User: The target is a TusE/DsrC/DsvC family sulfur relay protein from Thermodesulfobacteriota: MTSIESTGQPALILCTEDGTEIEFDEEGYFMDETQWSEAVCRKLAAQCGLTEMQDQHWKVLYAYREFYAYNGRAPLNKHLKSATGMSVLEMERLFPGGLKNGARRLCGLPNPKTCQ

The starting binder is a 122-residue nanobody: QVQLVESGGGVVQPGRSLRLSCAASGFTAGIIPMGWYRQAPGKQRELVASIYNILAYTNYADSVKGRFTISRDNSKNTMYLQMNSLKPEDTAVYYCATSNSLTVKDGNEDHWGQGTQVTVSS

Computed backbone of the complex, before any changes:
């Protein structure tokens, strides 16, 4: 009859080199957005096969983050296209899992079900 | 690991100009949103101007609109604040700042420079 916080939340966990545990919800989104960093992002990307983050990757990820910071909601593909100057297809090819299942998780924005 | 270093402050007469620089290191160059804040003696720190790299968005405090211009040179990882038509009320310590947080513009940024003094007086 005891509730164990880590077992009661089926989260993915990433351990950083300093021993910090970063928790993700069952859909792979950050539970605490303040734990996002480029270093954490690189480790997550490596886990899905993206072992070298290039300028184009960061441009897309920061388009997500800047848009959210300014507007309070996640960008649509048209906003990303306008911000980055890349086609949707180009952006989809950059990330394993494309935009929805790749970049959207890597950029550290909250789960869509809890925000727009 | 992110480091921000301001320069370009000084003492000038009203109506003159100064250009502040903020050299940045320790992150992907030119991508992270950045801003200039200022703090006059006995007052709270206030946002002066901010710049977003990807969205091409800038923001200015009403008191500096039309006089100050924020810009970036990504090749030098440097943000600038061009301050024209300076007034005694612009006297303050000016700071550059940035944050990894998705909340912006509240003065609680994660990374701050040391500050540079701007004094406008006759």

Where do they meet?

Advisor: Mainly along a target helix bearing Tyr62, Arg65, Glu66 and Tyr70. The binder's CDR2 backbone hydrogen-bonds to Glu66 and its CDR3 backbone to Arg65, while CDR1 reaches target Glu38. Numbering is sequential along each chain, not an antibody scheme. All structures and binding outcomes here are computed predictions, not measurements.

User: The first trial mutates binder Ile32 to Met and Tyr57 to Ile. Would that be expected to raise or lower binding?

Advisor: Ile32 in CDR1 only grazes target Tyr62, and Tyr57 in CDR2 rests against target Tyr70. The pair is predicted to raise binding greatly, so this variant becomes the parent, the design that further mutations build on. Met32 reaches target Arg65, and Ile57 keeps the Tyr70 contact. Methionine's longer reach may help, but this trial cannot separate the two mutations.

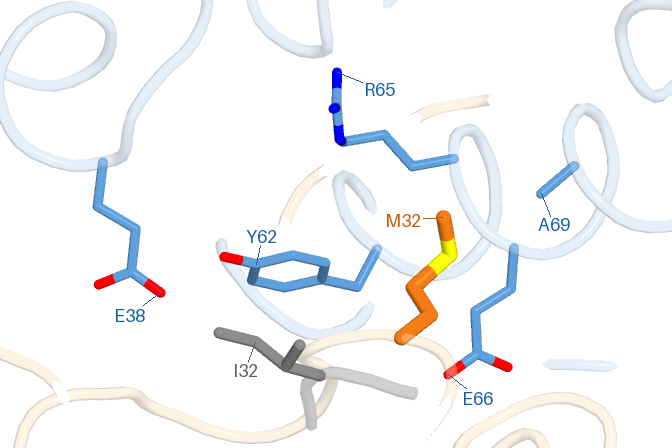
Ile32 to Met near target Tyr62, Arg65 and Glu66, with the old side chain gray, the new one orange and target residues blue. Only one of the repeated predictions is pictured each time, with dashes for its possible hydrogen bonds; the description keeps to bonds found in a majority of the models.

User: Is Tyr52 to Leu tolerated without loss of predicted affinity?

Advisor: Tyr52 in CDR2 lies against target Glu66 and Tyr70. No, predicted affinity falls sharply. Leucine touches both, but the binder shifts, bringing CDR1 against target Arg42 and Trp58. Met32 loses target Arg65, and binder Leu102 loses target Glu33 and Leu109. The flat ring may help set the binder's orientation.

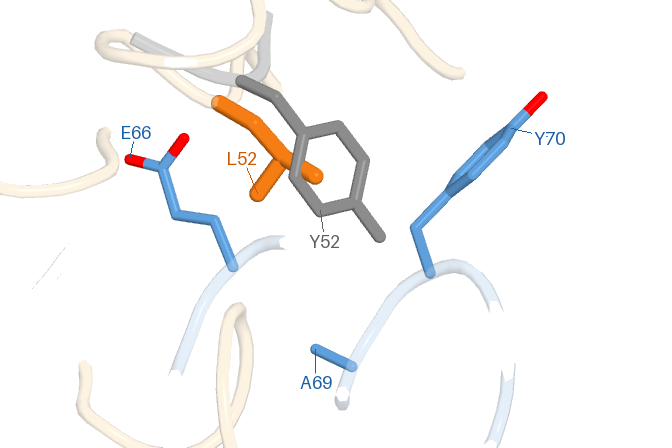
Tyr52 to Leu beside target Glu66, Ala69 and Tyr70.

User: What is the expected effect of Gly30 to Ser with Met32 to Ile?

Advisor: In CDR1, Gly30 brushes target Tyr62 and Glu66, while Met32 meets target Arg65. The pair is expected to diminish binding. Ser30 finds no stable partner, and Ile32 trades Arg65 for Tyr62, although the loop gains contacts with target Asp55 and Trp58. Losing methionine's reach is a plausible cause, but neither mutation is isolated here.

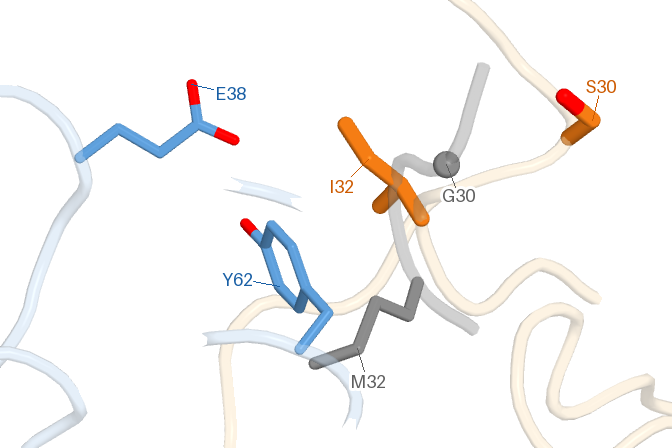
Gly30 to Ser and Met32 to Ile near target Glu38 and Tyr62, with the parent overlaid on the new pose.

User: Is the Ile57 to Phe variant predicted to hold the target more tightly?

Advisor: Ile57 sits against target Tyr70. Seemingly not; the modelled grip loosens considerably. Phenylalanine still meets Tyr70, so the contacts don't explain the loss. A smaller aliphatic group may fit better than a ring, which would agree with the first trial.

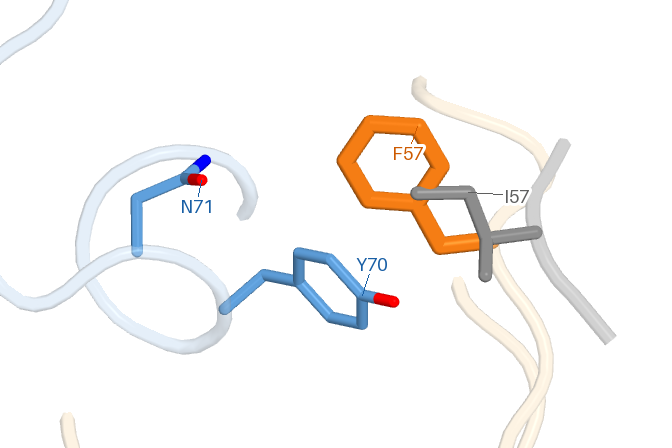
Ile57 to Phe beside target Tyr70 and Asn71.

User: Would a variant with Leu55 to Ile and Ser101 to Asp be expected to lose grip?

Advisor: Leu55 in CDR2 touches target Glu66 and Tyr70, with a backbone hydrogen bond to Glu66. Ser101 in CDR3 skims target Glu33, Arg65 and Ala69. Yes, its predicted grip is far weaker, and no reliable binding pose emerges. Branching next to the backbone could disturb CDR2, or aspartate could repel Glu33.

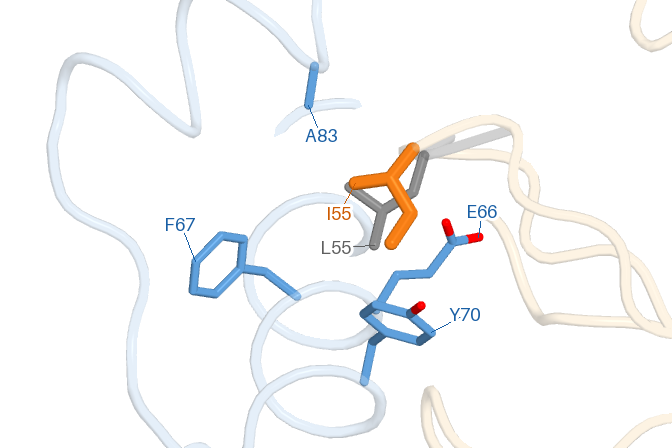
Leu55 to Ile, overlaid on the parent's pose, near target Glu66, Phe67 and Tyr70.

User: Is binder Pro33 to Arg a help, a hindrance or neither?

Advisor: Pro33 in CDR1 has no consistent contact with the target. The mutation is a predicted help and joins the parent. Arginine has no steady partner either, but the backbone of binder Gly30 gains a hydrogen bond to target Glu38. The benefit seems indirect: replacing a rigid proline may let the loop settle differently.

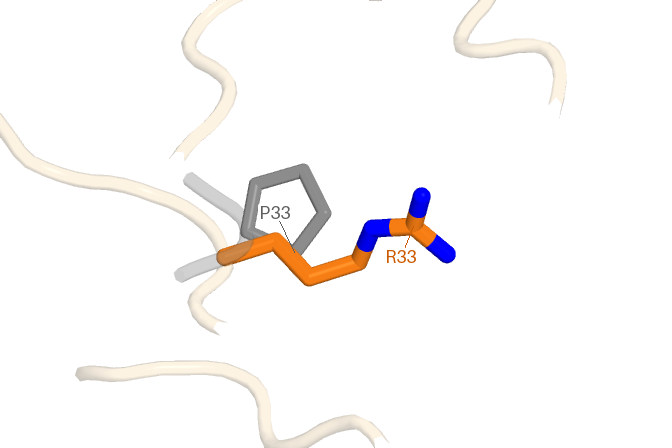
Pro33 to Arg, with no target residue close enough to draw.

User: Would Leu55 to Gln with Asn100 to Leu be expected to raise or lower binding?

Advisor: Leu55 presses on target Glu66 and hydrogen-bonds to it through the backbone, while the backbone of Asn100 in CDR3 bonds to target Arg65. Lower it, by a wide predicted margin. The variant cannot be placed with confidence. Side chains influence loop shape, so either mutation might upset those backbone bonds.

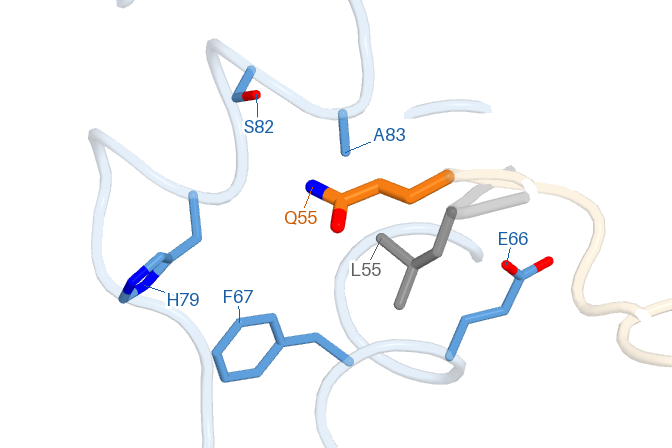
Leu55 to Gln, overlaid on the parent's pose, near target Glu66, Phe67 and Ala83.

User: Can Leu102 to Gln be tolerated without losing predicted affinity?

Advisor: Leu102 in CDR3 nestles among target Glu33, Arg65, Tyr68 and Leu109. No, computed affinity drops. Glutamine touches only target Tyr68 and Ala69, and binder Asn100 loses its bond to Arg65. A polar amide probably suits this patch poorly, since even its charged residues offer hydrocarbon stems for packing.

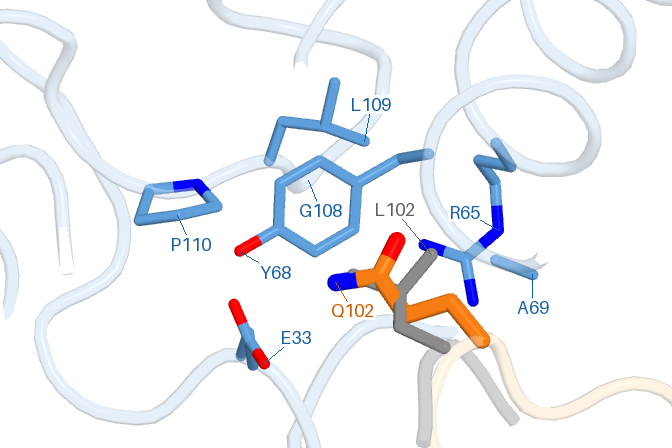
Leu102 to Gln among target Glu33, Arg65, Tyr68, Ala69 and Leu109.

User: Briefly, what is Ser101 to Tyr expected to do to binding?

Advisor: In this parent, Ser101 makes only glancing contact with target Ala69. The mutation is expected to diminish binding greatly. Tyrosine merely brushes target Trp36. Its bulk may be hard to accommodate, though such light contacts don't establish a cause.

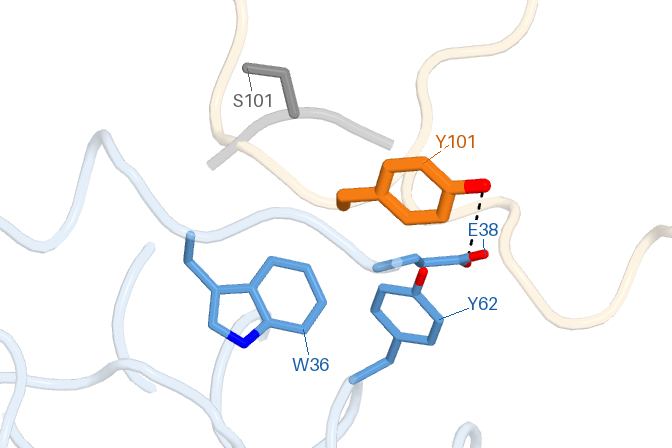
Ser101 to Tyr near target Trp36, Glu38 and Tyr62, with the parent overlaid on the new pose.

User: Does Tyr52 to Asp with Asn100 to Ser give a tighter modelled hold?

Advisor: Tyr52 spans target Glu66 and Tyr70, and Asn100 has its backbone bond to target Arg65. Seemingly not; the predicted hold is much looser, with no dependable pose. Aspartate removes the ring and would put negative charge near Glu66, though the serine may also contribute.

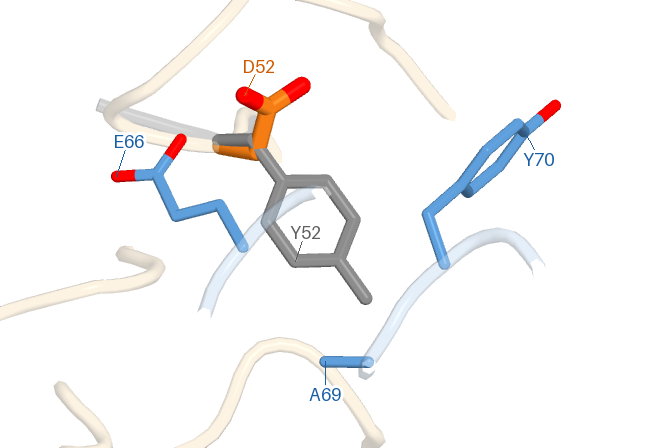
Tyr52 to Asp, overlaid on the parent's pose, beside target Glu66, Ala69 and Tyr70.

User: If Ile54 to Phe were made, would the binder be expected to lose grip?

Advisor: Ile54 in CDR2 fits among target Tyr62, Ala63, Glu66 and Ala83, its backbone bonded to Glu66. Yes, the modelled grip loosens greatly. Phenylalanine keeps those contacts and adds target Lys59, and binder Phe27 and Leu55 gain contacts too, but binder Gly30 loses its bond to target Glu38. The larger ring may nudge CDR1 out of place. More contacts need not mean a better fit.

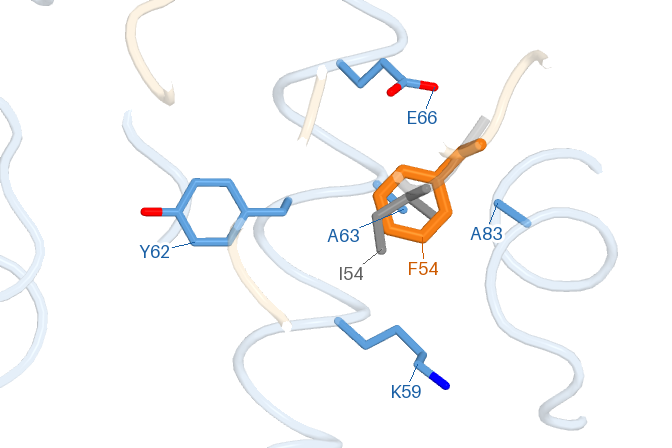
Ile54 to Phe among target Lys59, Tyr62, Ala63, Glu66 and Ala83.

User: What is the verdict on Gly30 to Ser alone: help, hindrance or neither?

Advisor: Gly30 bonds to target Glu38 through its backbone. Serine is a predicted help and is carried into the parent. It keeps that bond and adds packing against target Tyr62, perhaps also steadying the loop, since serine is less flexible than glycine. Its earlier, unfavorable trial differed in having Ile32 and Pro33 in the same loop.

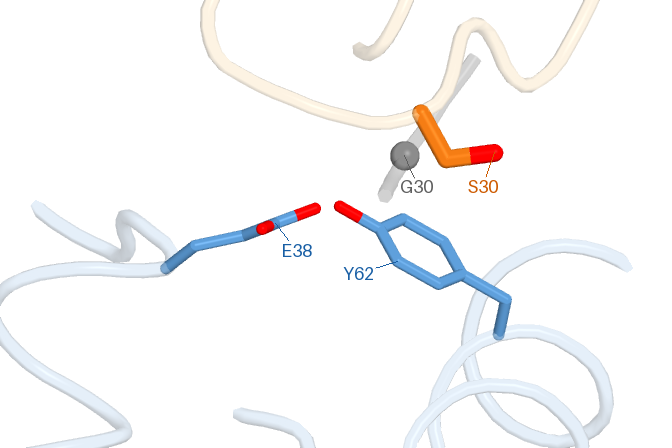
Gly30 to Ser beside target Glu38 and Tyr62.

User: Relative to this parent, is Tyr52 to Leu predicted to raise or lower binding?

Advisor: Tyr52 still rests on target Glu66 and Tyr70. Lower it steeply, the prediction says. This time no trustworthy pose appears, suggesting that the revised CDR1 cannot make up for the missing ring.

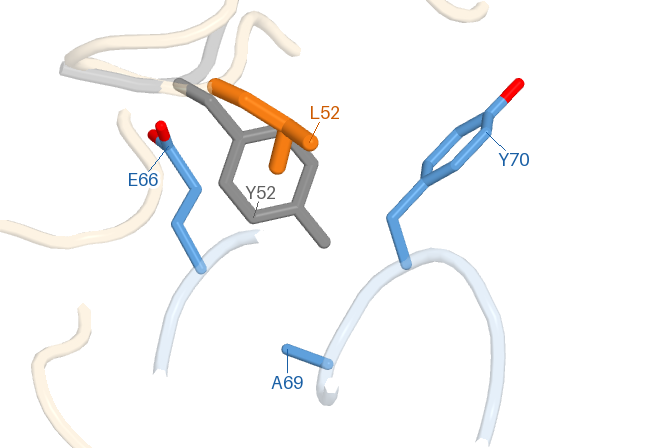
Tyr52 to Leu near target Glu66, Ala69 and Tyr70.

User: Is computed affinity preserved with Tyr52 to Gly and Leu55 to Val?

Advisor: Tyr52 contacts target Glu66 and Tyr70, while Leu55 lies against target Glu66 and Phe67 and retains its backbone bond. No, predicted affinity is far lower, and the binder's placement is uncertain. Both mutations shrink CDR2 side chains and probably remove packing, but their shares cannot be separated.

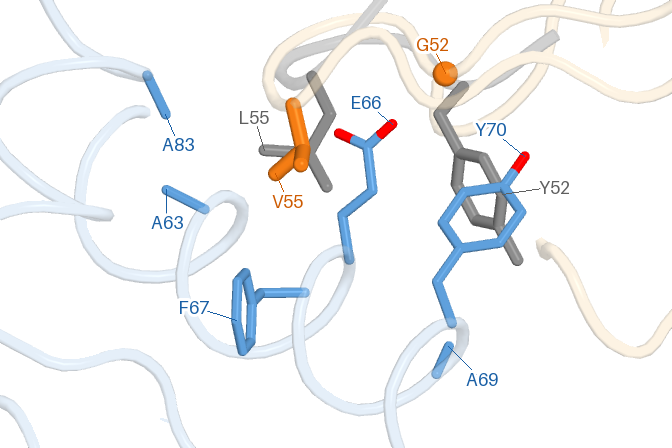
Tyr52 to Gly and Leu55 to Val near target Glu66, Phe67 and Tyr70.

User: What effect is expected from Tyr52 to Phe?

Advisor: The tyrosine's partners remain target Glu66 and Tyr70. Essentially no effect on binding is expected, and the parent keeps Tyr52. Phenylalanine holds both contacts and adds target Ala69. Set beside the leucine trials, this suggests that the aromatic ring matters and the hydroxyl is dispensable.

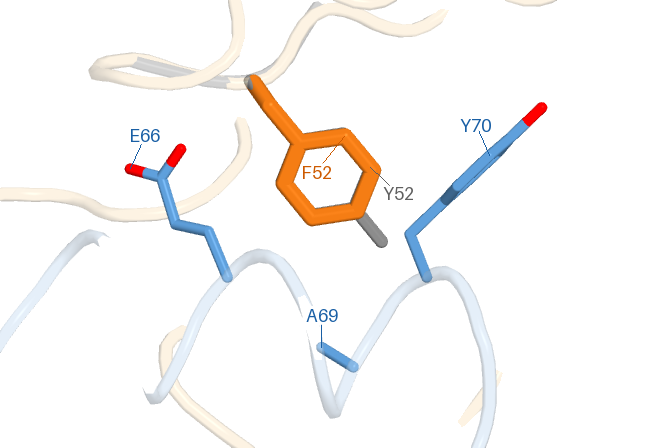
Tyr52 to Phe beside target Glu66, Ala69 and Tyr70.

User: Is the variant with Met32 to Ile and Tyr52 to Gly predicted to hold on more tightly?

Advisor: Met32 now stretches across target Tyr62, Arg65 and Glu66, and Tyr52 covers target Glu66 and Tyr70. Seemingly not; the computed grip weakens drastically. There is no convincing pose, plausibly because two loops lose support on the same helix at once.

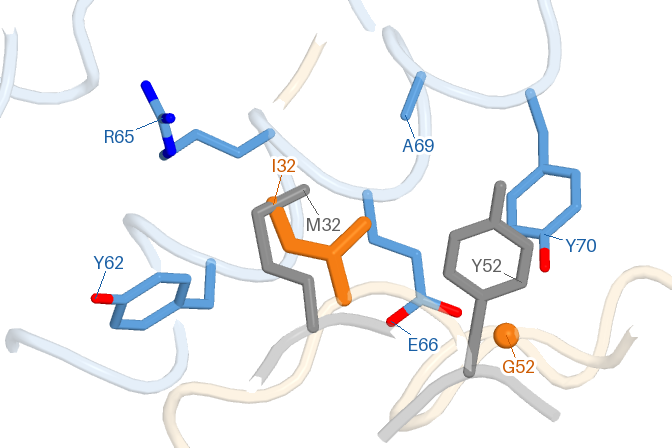
Met32 to Ile and Tyr52 to Gly near target Tyr62, Arg65, Glu66 and Tyr70.

User: Would Met32 to Ile alone be expected to cost the binder its grip?

Advisor: Met32 has the same target neighbors, Tyr62, Arg65 and Glu66. Its replacement is predicted to loosen the grip greatly. Isoleucine retains only Glu66. With the mutation isolated, the likely explanation is that a short, branched side chain cannot cover the surface that flexible methionine reaches.

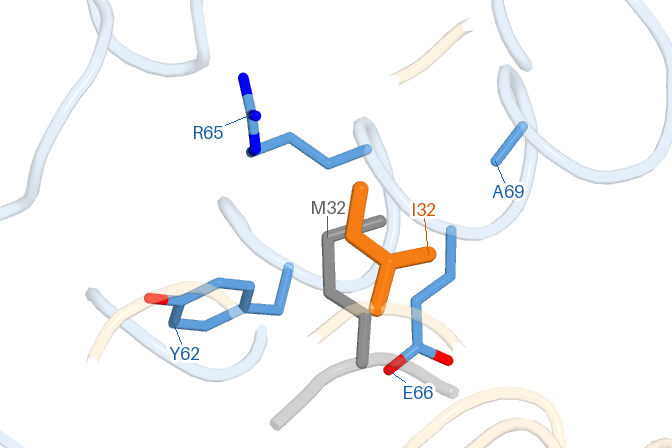
Met32 to Ile near target Tyr62, Arg65, Glu66 and Ala69.

User: Is Ile54 to Arg with Leu102 to Met a help, a hindrance or neither?

Advisor: Ile54 touches target Lys59, Tyr62, Ala63, Glu66 and Ala83, and Leu102 touches target Glu33, Arg65, Tyr68 and Leu109. The pair is a predicted hindrance. Arg54 keeps the backbone bond to Glu66 and adds a salt bridge to it, but loses Lys59. Met102 swaps target Arg65 for Ala69. Binder Phe27 gains contacts, while binder Ala29 and Ser30 let go of target Glu38. The salt bridge apparently cannot offset the losses, and either mutation could be responsible.

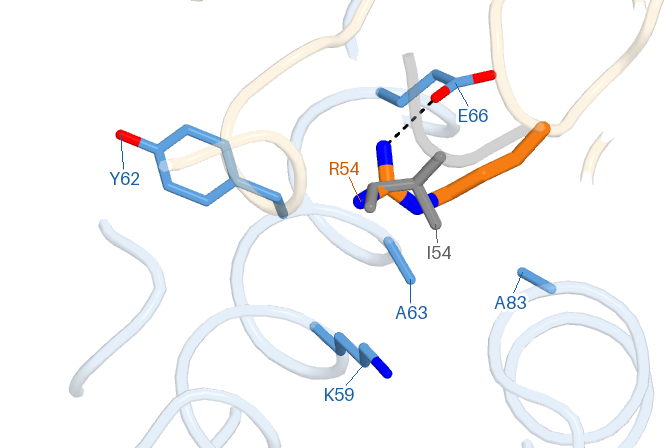
Ile54 to Arg among target Lys59, Tyr62, Ala63, Glu66 and Ala83.

User: Which design ranks highest overall?

Advisor: The one carrying Gly30 to Ser, Ile32 to Met, Pro33 to Arg and Tyr57 to Ile. Its interface is confidently modelled, and its predicted binding is far better than the starting design's.

Its sequence is: QVQLVESGGGVVQPGRSLRLSCAASGFTASIMRMGWYRQAPGKQRELVASIYNILAITNYADSVKGRFTISRDNSKNTMYLQMNSLKPEDTAVYYCATSNSLTVKDGNEDHWGQGTQVTVSS

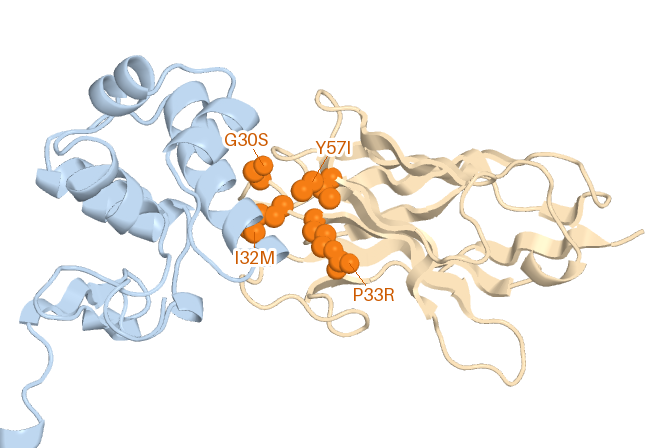
The final complex, with the target pale blue, the binder pale orange and side chains that differ from the start as orange spheres.

User: What does this target want from a binder?

Advisor: The predictions favor close, largely nonpolar packing around backbone hydrogen bonds: from binder Asn53, Ile54 and Leu55 to target Glu66, from binder Asn100 to target Arg65, and from binder Ser30 to target Glu38.

In CDR1, they favor serine at 30, a long, flexible methionine at 32, and arginine over proline at 33, probably for loop shape. In CDR2, they favor an aromatic ring at 52, either tyrosine or phenylalanine, but compact isoleucines at 54 and 57. In CDR3, hydrophobic Leu102 suits the patch around target Tyr68 and Leu109. Keeping binder Leu55 and Asn100 looks prudent, although neither is mutated alone.

They disfavor bulky rings at binder positions 54, 57 and 101, removing the ring at 52, isoleucine at 32 and polar glutamine at 102. They also disfavor variants that gain contacts, even a salt bridge, while giving up CDR1's hydrogen bond to target Glu38.